Biochemist: The target is the type IV pilus assembly protein PilZ from Methylococcales, or a domain of it: MNNIEEKRNAMRMNVRCEIYCKLLGTEELHKALCITLSGSGISFISEQAFEIDTVVEVSILSETVSTPIARFLIIIARCHAIENGNFDIGARIQLPDQTD

The starting design is an 81-residue minibinder: MNKKERRKKLKEILNKLLKEFVEEAEKNPEEDPADMFIRALEKLKEAIEEAGLSKKSFDIASYYLIKFFVEKVAKVKKRLQ

The predicted pose of the binder on its target:
């Protein structure tokens, strides 16, 4: 009972950055706003809903660099509508393929 | 470069960057950790390109930078508040 939260969530950091989301296996990019990052997860606001357990490619952009400064896969864990018709989405960050 | 050499180089780049940004966080407790995070990603990209490492190496390094930067740098900032 005590320390139920002792299996602590990783530290979360508020990040104000634009990201691009692409459902794996498609070509359509969806702009979104990253809200938080942790060592294992991301939350963001999107105009597009994503189904739970789908794999999405995320790219983080920077104003000072013309190409993405990070690219990683996520697995959608939660998605719910918020007041303005957007979606609050949470996802796990997937370990990249480390084979050749 | 073989797989072991690539991993060693990636670890060196990551460890150097993480050490630098932990030190910066300790010196600048008021700086927004999100701004530091973006700057760390930019420097990682530059270091990967300068070392001639591949896109796959970049993806791997980005994953570990996100994981450890949040755990180490944000933790320092929270403690100093």
């Amino acid at each position: 009972m005590n320390n139920i939260e002792e299996k602590r969530n990783a530290m979360r950091m508020n990040v104000r950055c634009e990201i691009y989301c692409k459902l794996l296996g498609t070509e359509e990019l969806h702009k979104a706003l990253c809200i938080t990052l942790s060592g294992s997860g991301i939350s963001f606001i999107s105009e597009q809903a994503f189904e739970i357990d789908t794999v999405v490619e995320v790219s983080i952009l920077s104003e000072t660099v013309s190409t993405p400064i990070a690219r990683f896969l996520i697995i959608i864990a939660r998605c719910h509508a918020i007041e303005n018709g957007n979606f609050d989405i949470g996802a796990r960050i997937q370990l990249p393929d480390q084979t050749d | 470069m073989n797989k072991k050499e690539r991993r060693k180089k990636l670890k060196e780049i990551l460890n150097k960057l993480l050490k630098e940004f932990v030190e910066e966080a300790e010196k600048n407790p008021e700086e927004d950790p999100a701004d530091m995070f973006i700057r760390a990603l930019e420097k990682l990209k530059e270091a990967i390109e300068e070392a001639g490492l591949s896109k796959k190496s970049f993806d791997i390094a980005s994953y570990y930078l996100i994981k450890f930067f949040v755990e180490k740098v944000a933790k320092v900032k929270k403690r100093l508040q």

How does it sit?

Structural biologist: All structures and outcomes here are computed, not measured. Binder helix 2 lies against target M13, V15 and the stretch around I69. Helix 3 reaches target M11, G39 and the tail from I93 onward, and its D59 forms a salt bridge with target R71. Each step makes replacements in the best binder so far, the reference.

Biochemist: Binder K45 hydrogen-bonds to target T67 and the P68 backbone; binder E71 grazes target G39. Is K45→Q/E71→L bad news for binding?

Structural biologist: Yes, predicted binding suffers badly. No reliable pose emerges. Losing lysine's reach may matter, but the replacements aren't separated.

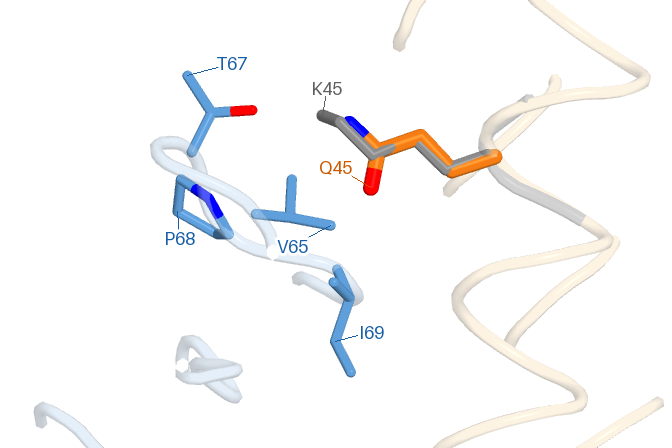
K45→Q overlaid on the reference pose near target V65, T67, P68 and I69, with the old side chain gray, the new orange and the target blue. Dashes in these pictures mark polar contacts in a single prediction; some don't hold up in repeat predictions, and the text doesn't count them.

Biochemist: Binder K3 brushes target Q98 and D100, while binder Y63 rests on target I93 through P96. Is K3→N/Y63→D a better binder than the reference?

Structural biologist: No, it's predicted to be far poorer, with no settled placement. Aspartate probably puts charge where a ring covered a largely nonpolar patch.

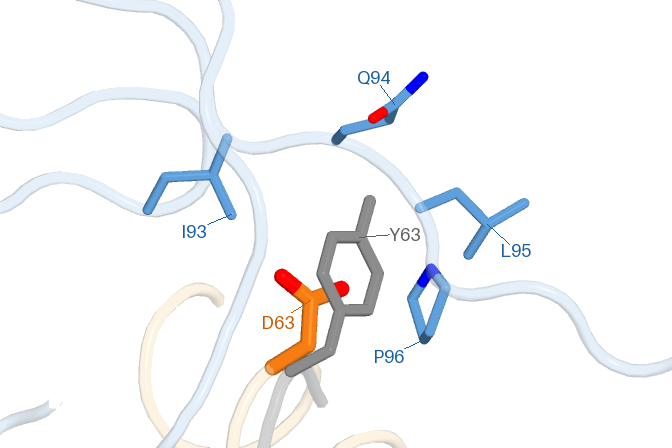
Y63→D overlaid on the reference pose beside target I93 through P96.

Biochemist: Binder D35 has no steady partner, and binder A74 skims target M11. Would D35→E/A74→P tighten or loosen the grip?

Structural biologist: Loosen it, in the prediction. Neither new residue holds the target, and contacts with target M13, Q94 and Q98 are lost elsewhere. Proline probably disturbs helix 3.

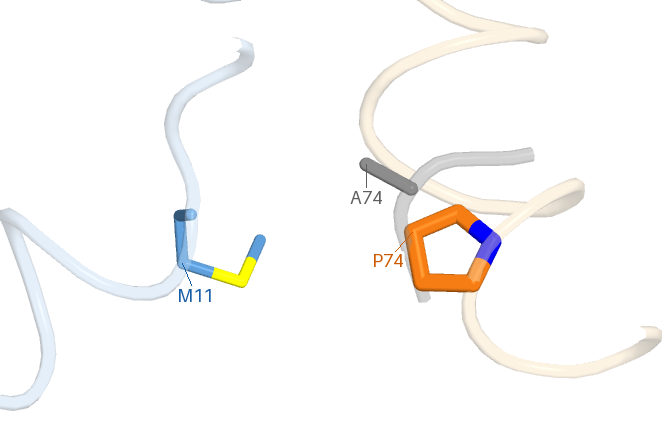
A74→P near target M11.

Biochemist: Binder K67 and F69 meet target G39 and M13, respectively. Would K67→G/F69→Y make the binder better?

Structural biologist: Probably not; it looks much worse, with no dependable complex predicted. Glycine may weaken the helix, or tyrosine's hydroxyl may suit the methionine contact poorly.

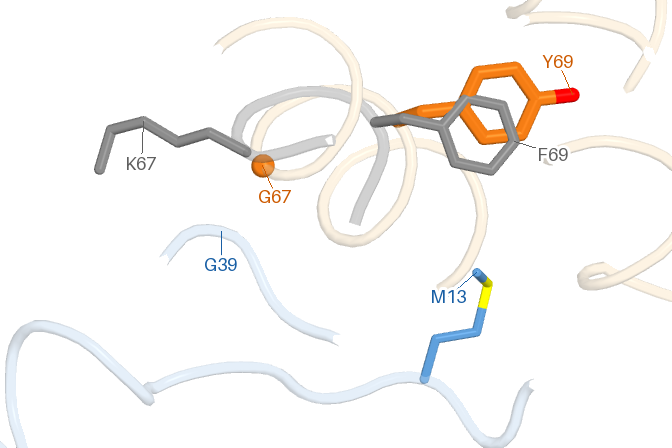
K67→G/F69→Y with target M13 and G39.

Biochemist: Binder A34 sits on target V15, and binder A74 skims target M11. Does A34→L/A74→P leave affinity intact?

Structural biologist: No, predicted affinity drops sharply, and the pose is uncertain. The earlier proline variant lost less, which suggests leucine is too bulky beside target V15.

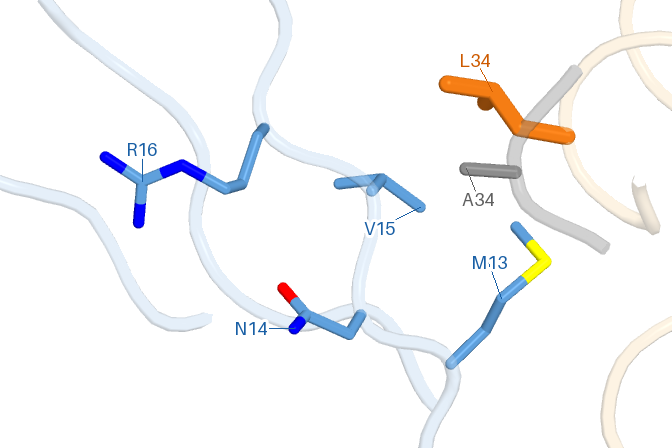
A34→L beside target M13 through R16.

Biochemist: Binder K45 bonds to target T67 and P68, and binder K67 meets target G39. Say what K45→L/K67→R does to the interaction.

Structural biologist: It loosens the modelled interaction. Arginine still meets target G39, but leucine only grazes the target's V65 loop. Its inability to make lysine's hydrogen bonds is a likely cost.

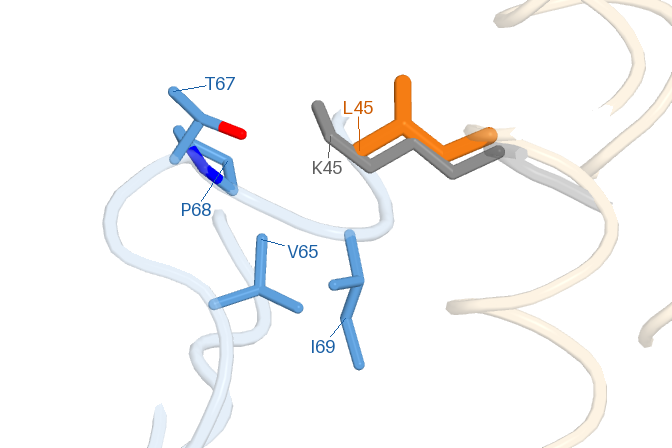
K45→L near target V65, T67, P68 and I69.

Biochemist: Binder Y63 covers target I93 through P96; binder E71 hardly reaches target G39. Is Y63→Q/E71→Y bad news?

Structural biologist: Yes, predicted binding suffers greatly. No convincing arrangement appears. Both variants lacking a ring at binder position 63 fare badly, suggesting it matters, though each carries another replacement.

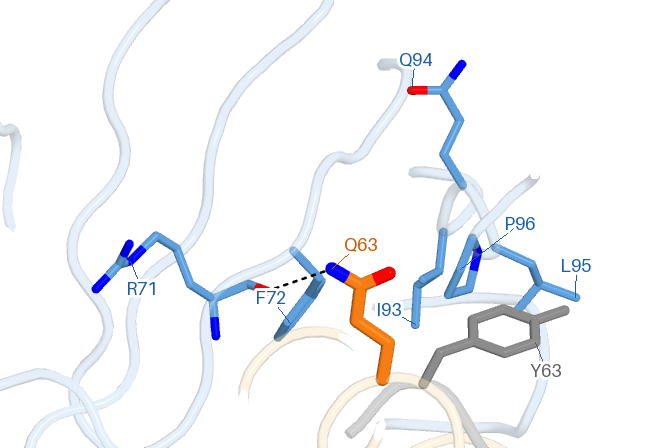
Y63→Q among target R71, F72 and I93 through P96.

Biochemist: Binder D35 lacks a steady contact; binder K56 lies along target Q98 and T99, bonding to the latter's backbone. Does D35→I/K56→F give a better binder?

Structural biologist: No, a much poorer one is predicted. Isoleucine finds no partner, and phenylalanine shifts to target D97. Binder K45 also loses its bond to target P68. Giving up the polar hold on the target's tail may contribute.

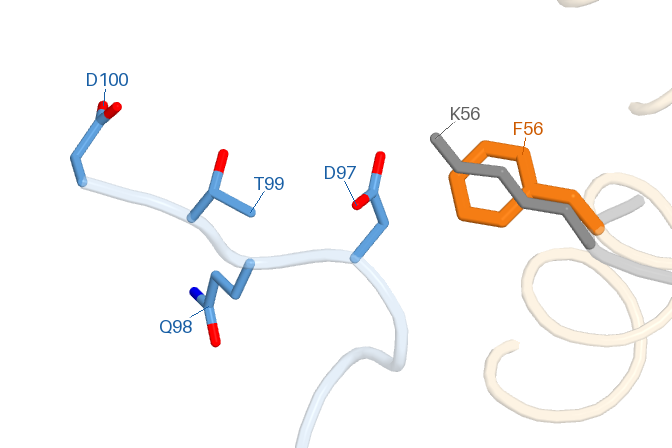
K56→F beside target D97 through D100.

Biochemist: Binder K55 faces the like charge of target R71, and binder Y63 covers target I93 through P96. Would K55→E/Y63→H tighten or loosen the grip?

Structural biologist: Loosen it, as modelled. Glutamate gains a salt bridge to target R71, and histidine bonds to the target's Q94 backbone. However, histidine leaves target I93, and binder K56 and I60 leave target Q98. Lost packing may outweigh the polar gains.

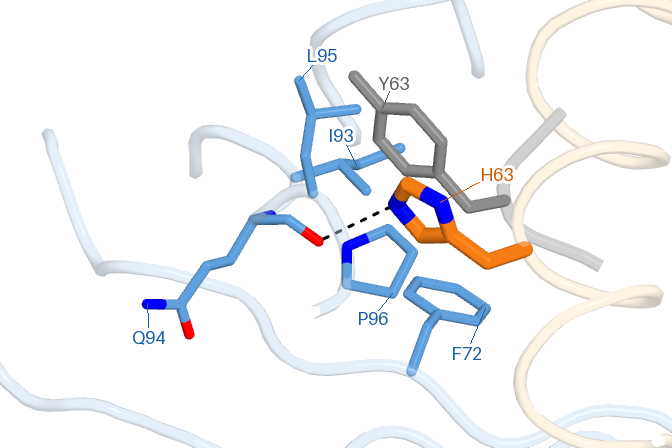
Y63→H with target F72 and I93 through P96.

Biochemist: Binder K78 leans on target M11, while binder D35 is unengaged. Would D35→E/K78→M improve things?

Structural biologist: Probably not; predicted binding looks unchanged. Methionine keeps that contact, plausibly standing in for lysine's hydrocarbon stem. Binder Y64 loses its hydrogen bond to target Q98 without evident cost.

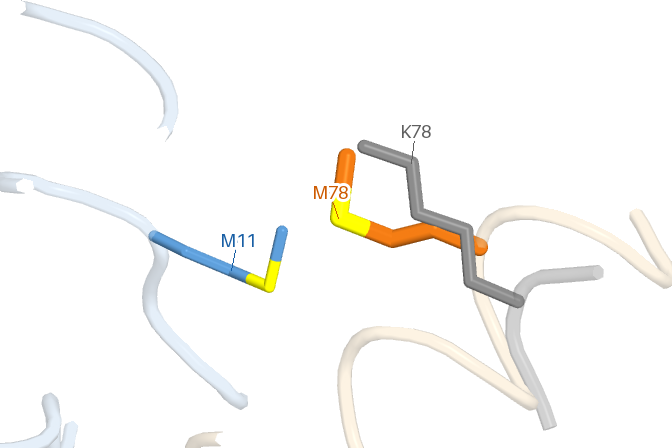
K78→M beside target M11.

Biochemist: Binder L41 and F58 both press on target I69 and A70, and the leucine also reaches target I60. Does L41→I/F58→I preserve affinity?

Structural biologist: No, computed affinity drops. Binder I41 misses target I60, and binder I58 only brushes target I69. These beta-branched side chains probably fill the space less well.

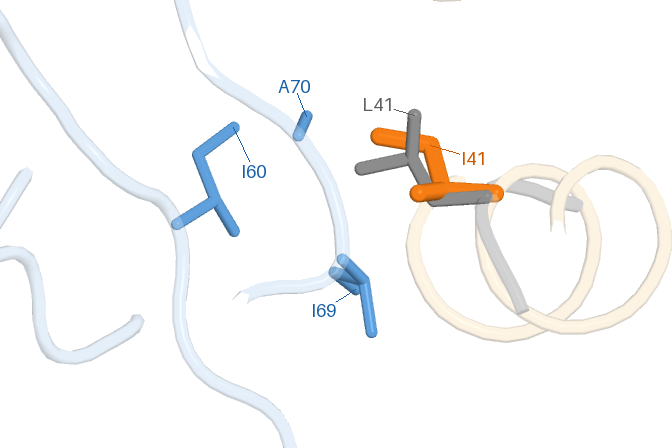
L41→I with target I60, I69 and A70.

Biochemist: Binder L41 nestles among those three target residues, and binder K55 adjoins target R71. What does L41→Y/K55→L do to the interaction?

Structural biologist: It greatly loosens the predicted interaction. There is no trustworthy pose to inspect, but tyrosine may overfill leucine's nonpolar site.

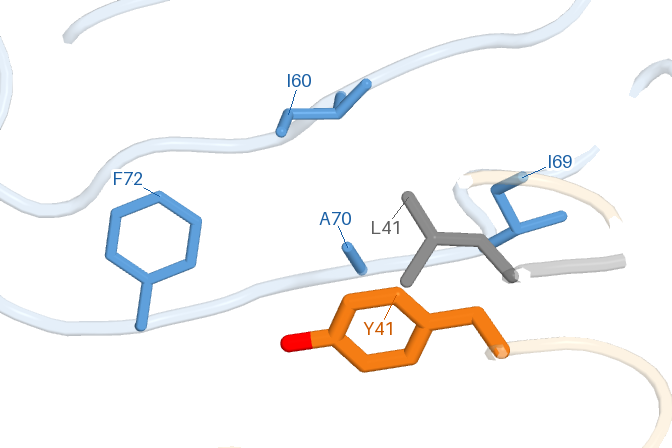
L41→Y among target I60, I69, A70 and F72.

Biochemist: Binder P33 touches target M13, and binder F58 presses on target I69 and A70. Is P33→I/F58→H bad news?

Structural biologist: No, good news: predicted binding rises greatly, and this becomes the reference. Isoleucine keeps target M13, while histidine rests on target I69 and hydrogen-bonds to its backbone. Binder Y64 trades target Q98 for L95, and binder K45 loses its bond to target P68. Histidine may satisfy an exposed strand edge, and isoleucine may pack better than proline; neither can take sole credit.

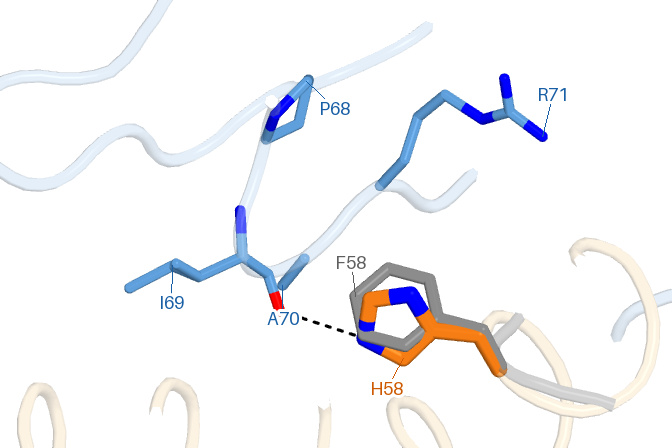
F58→H beside target P68 through R71.

Biochemist: Binder H58 now has that backbone bond, and binder A34 still sits on target V15. Is A34→G/H58→Y the better binder?

Structural biologist: No, it's predicted to be poorer. Glycine only skims target N14 and V15, yet tyrosine bonds to the backbones of target I69 and A70, and binder I38 gains packing. The contacts don't readily explain the loss.

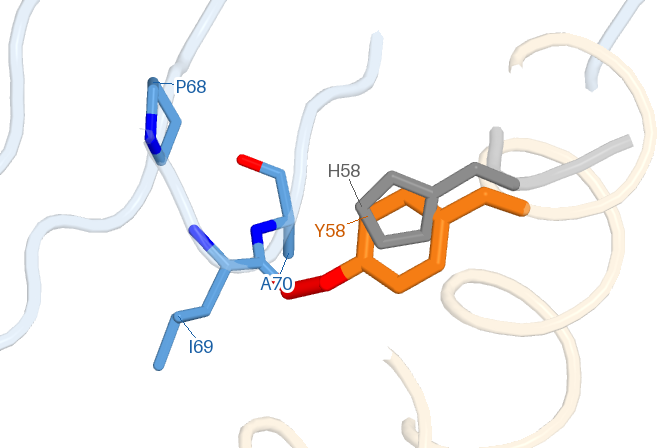
H58→Y with target P68, I69 and A70.

Biochemist: Binder K45 bonds to target T67, and binder Y63 spans target I93 through P96. Would K45→H/Y63→F tighten or loosen the grip?

Structural biologist: Neither, the predictions suggest, so the reference stays. Histidine keeps the bond, and phenylalanine covers target I93, L95 and P96. Tyrosine's hydroxyl seems dispensable.

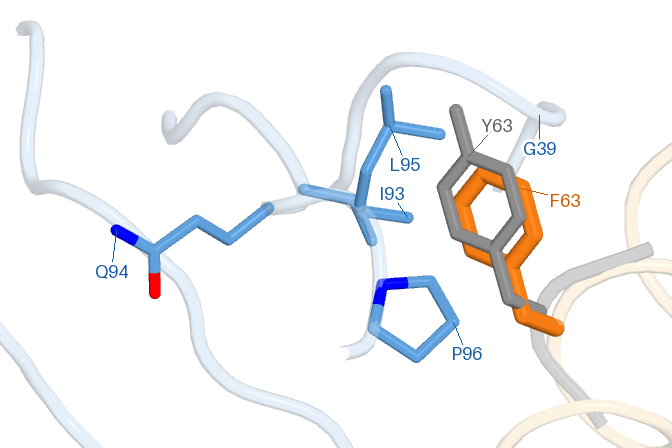
Y63→F near target G39 and I93 through P96.

Biochemist: Binder R6 grazes target D100, and binder I38 lies on target I69. Would R6→L/I38→H make the binder better?

Structural biologist: Probably not; modelled binding looks worse. Leucine has no steady partner, and histidine meets target C17 instead of I69. A polar ring may suit this greasy spot poorly.

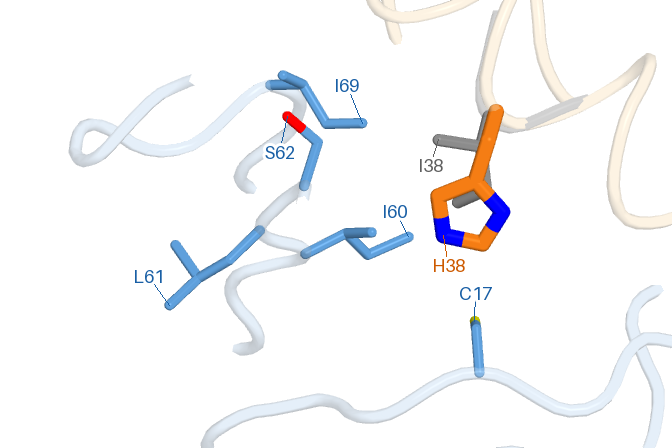
I38→H among target C17, I60 and I69.

Biochemist: Binder S62 lightly touches target I69 and A70; binder K75 rests on target M11. Does S62→D/K75→E leave affinity intact?

Structural biologist: No, expected affinity drops. Aspartate meets target A70 and bonds to the target's R71 backbone, but glutamate leaves target M11, and binder H58 stops packing against target I69. Those losses may outweigh the new bond.

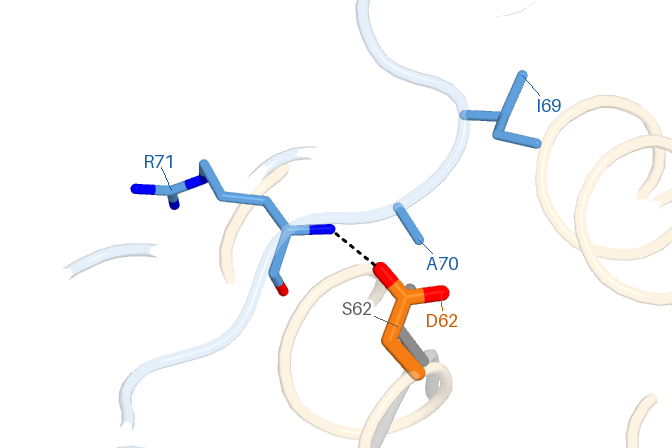
S62→D beside target I69, A70 and R71.

Biochemist: Binder A34 meets target V15, and binder F37 covers target M13, V15 and L37. Say what A34→G/F37→L does.

Structural biologist: It tightens the predicted interaction and becomes the reference. Glycine grazes target N14 and V15; leucine keeps target M13 and V15. Binder I38 and E42 gain target C17 and V65, respectively, and binder K45 regains its bond to target P68, though some tail contacts go. Smaller side chains may let helix 2 settle better. Glycine also appeared in a poorer variant, so it guarantees nothing.

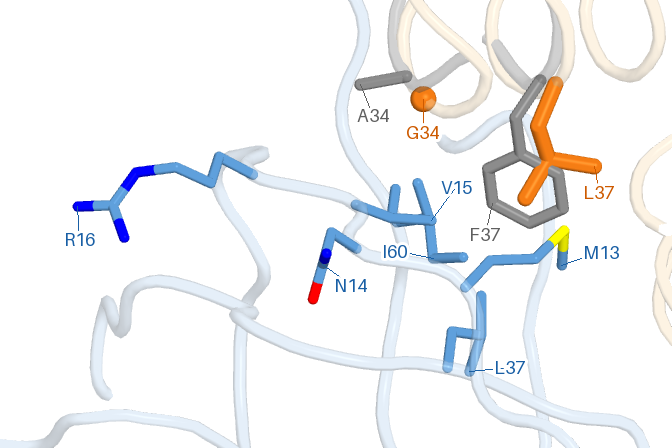
A34→G/F37→L with target M13, N14, V15 and L37.

Biochemist: Which design is best overall?

Structural biologist: The one carrying P33→I/A34→G/F37→L/F58→H, predicted to bind far better than the start: MNKKERRKKLKEILNKLLKEFVEEAEKNPEEDIGDMLIRALEKLKEAIEEAGLSKKSHDIASYYLIKFFVEKVAKVKKRLQ

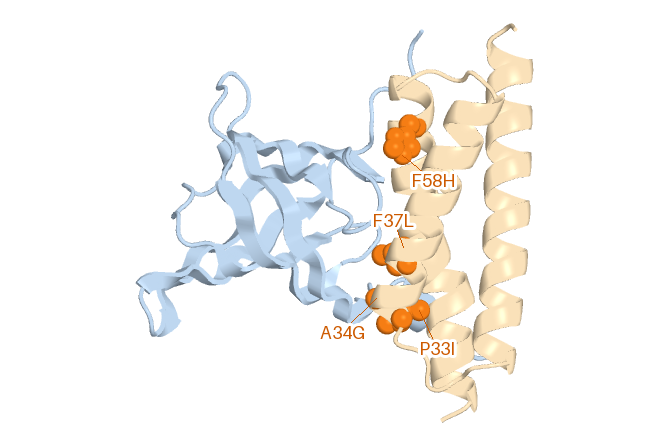
The final complex, with the target pale blue, the binder pale orange and side chains that differ from the start as orange spheres.

Biochemist: What does this target want from a binder?

Structural biologist: Replacements came in pairs, so individual preferences are inferences. On binder helix 2, the predictions favor aliphatic residues at 33 and 37 against target M13 and V15, a small residue at 34, and isoleucine at 38 and leucine at 41 against target I69. Binder E42 and a hydrogen-bonding lysine or histidine at 45 hold the target's S62 to P68 loop.

On binder helix 3, they favor histidine at 58 against the target's I69 backbone, lysine at 56 along the target's tail, and tyrosine or phenylalanine at 63 over target I93, L95 and P96. Binder D59 keeps its salt bridge, though it is never varied.

They disfavor bulk at binder positions 34 and 41, smaller polar residues at 63, proline or glycine within helix 3, and new polar bonds bought at the expense of packing.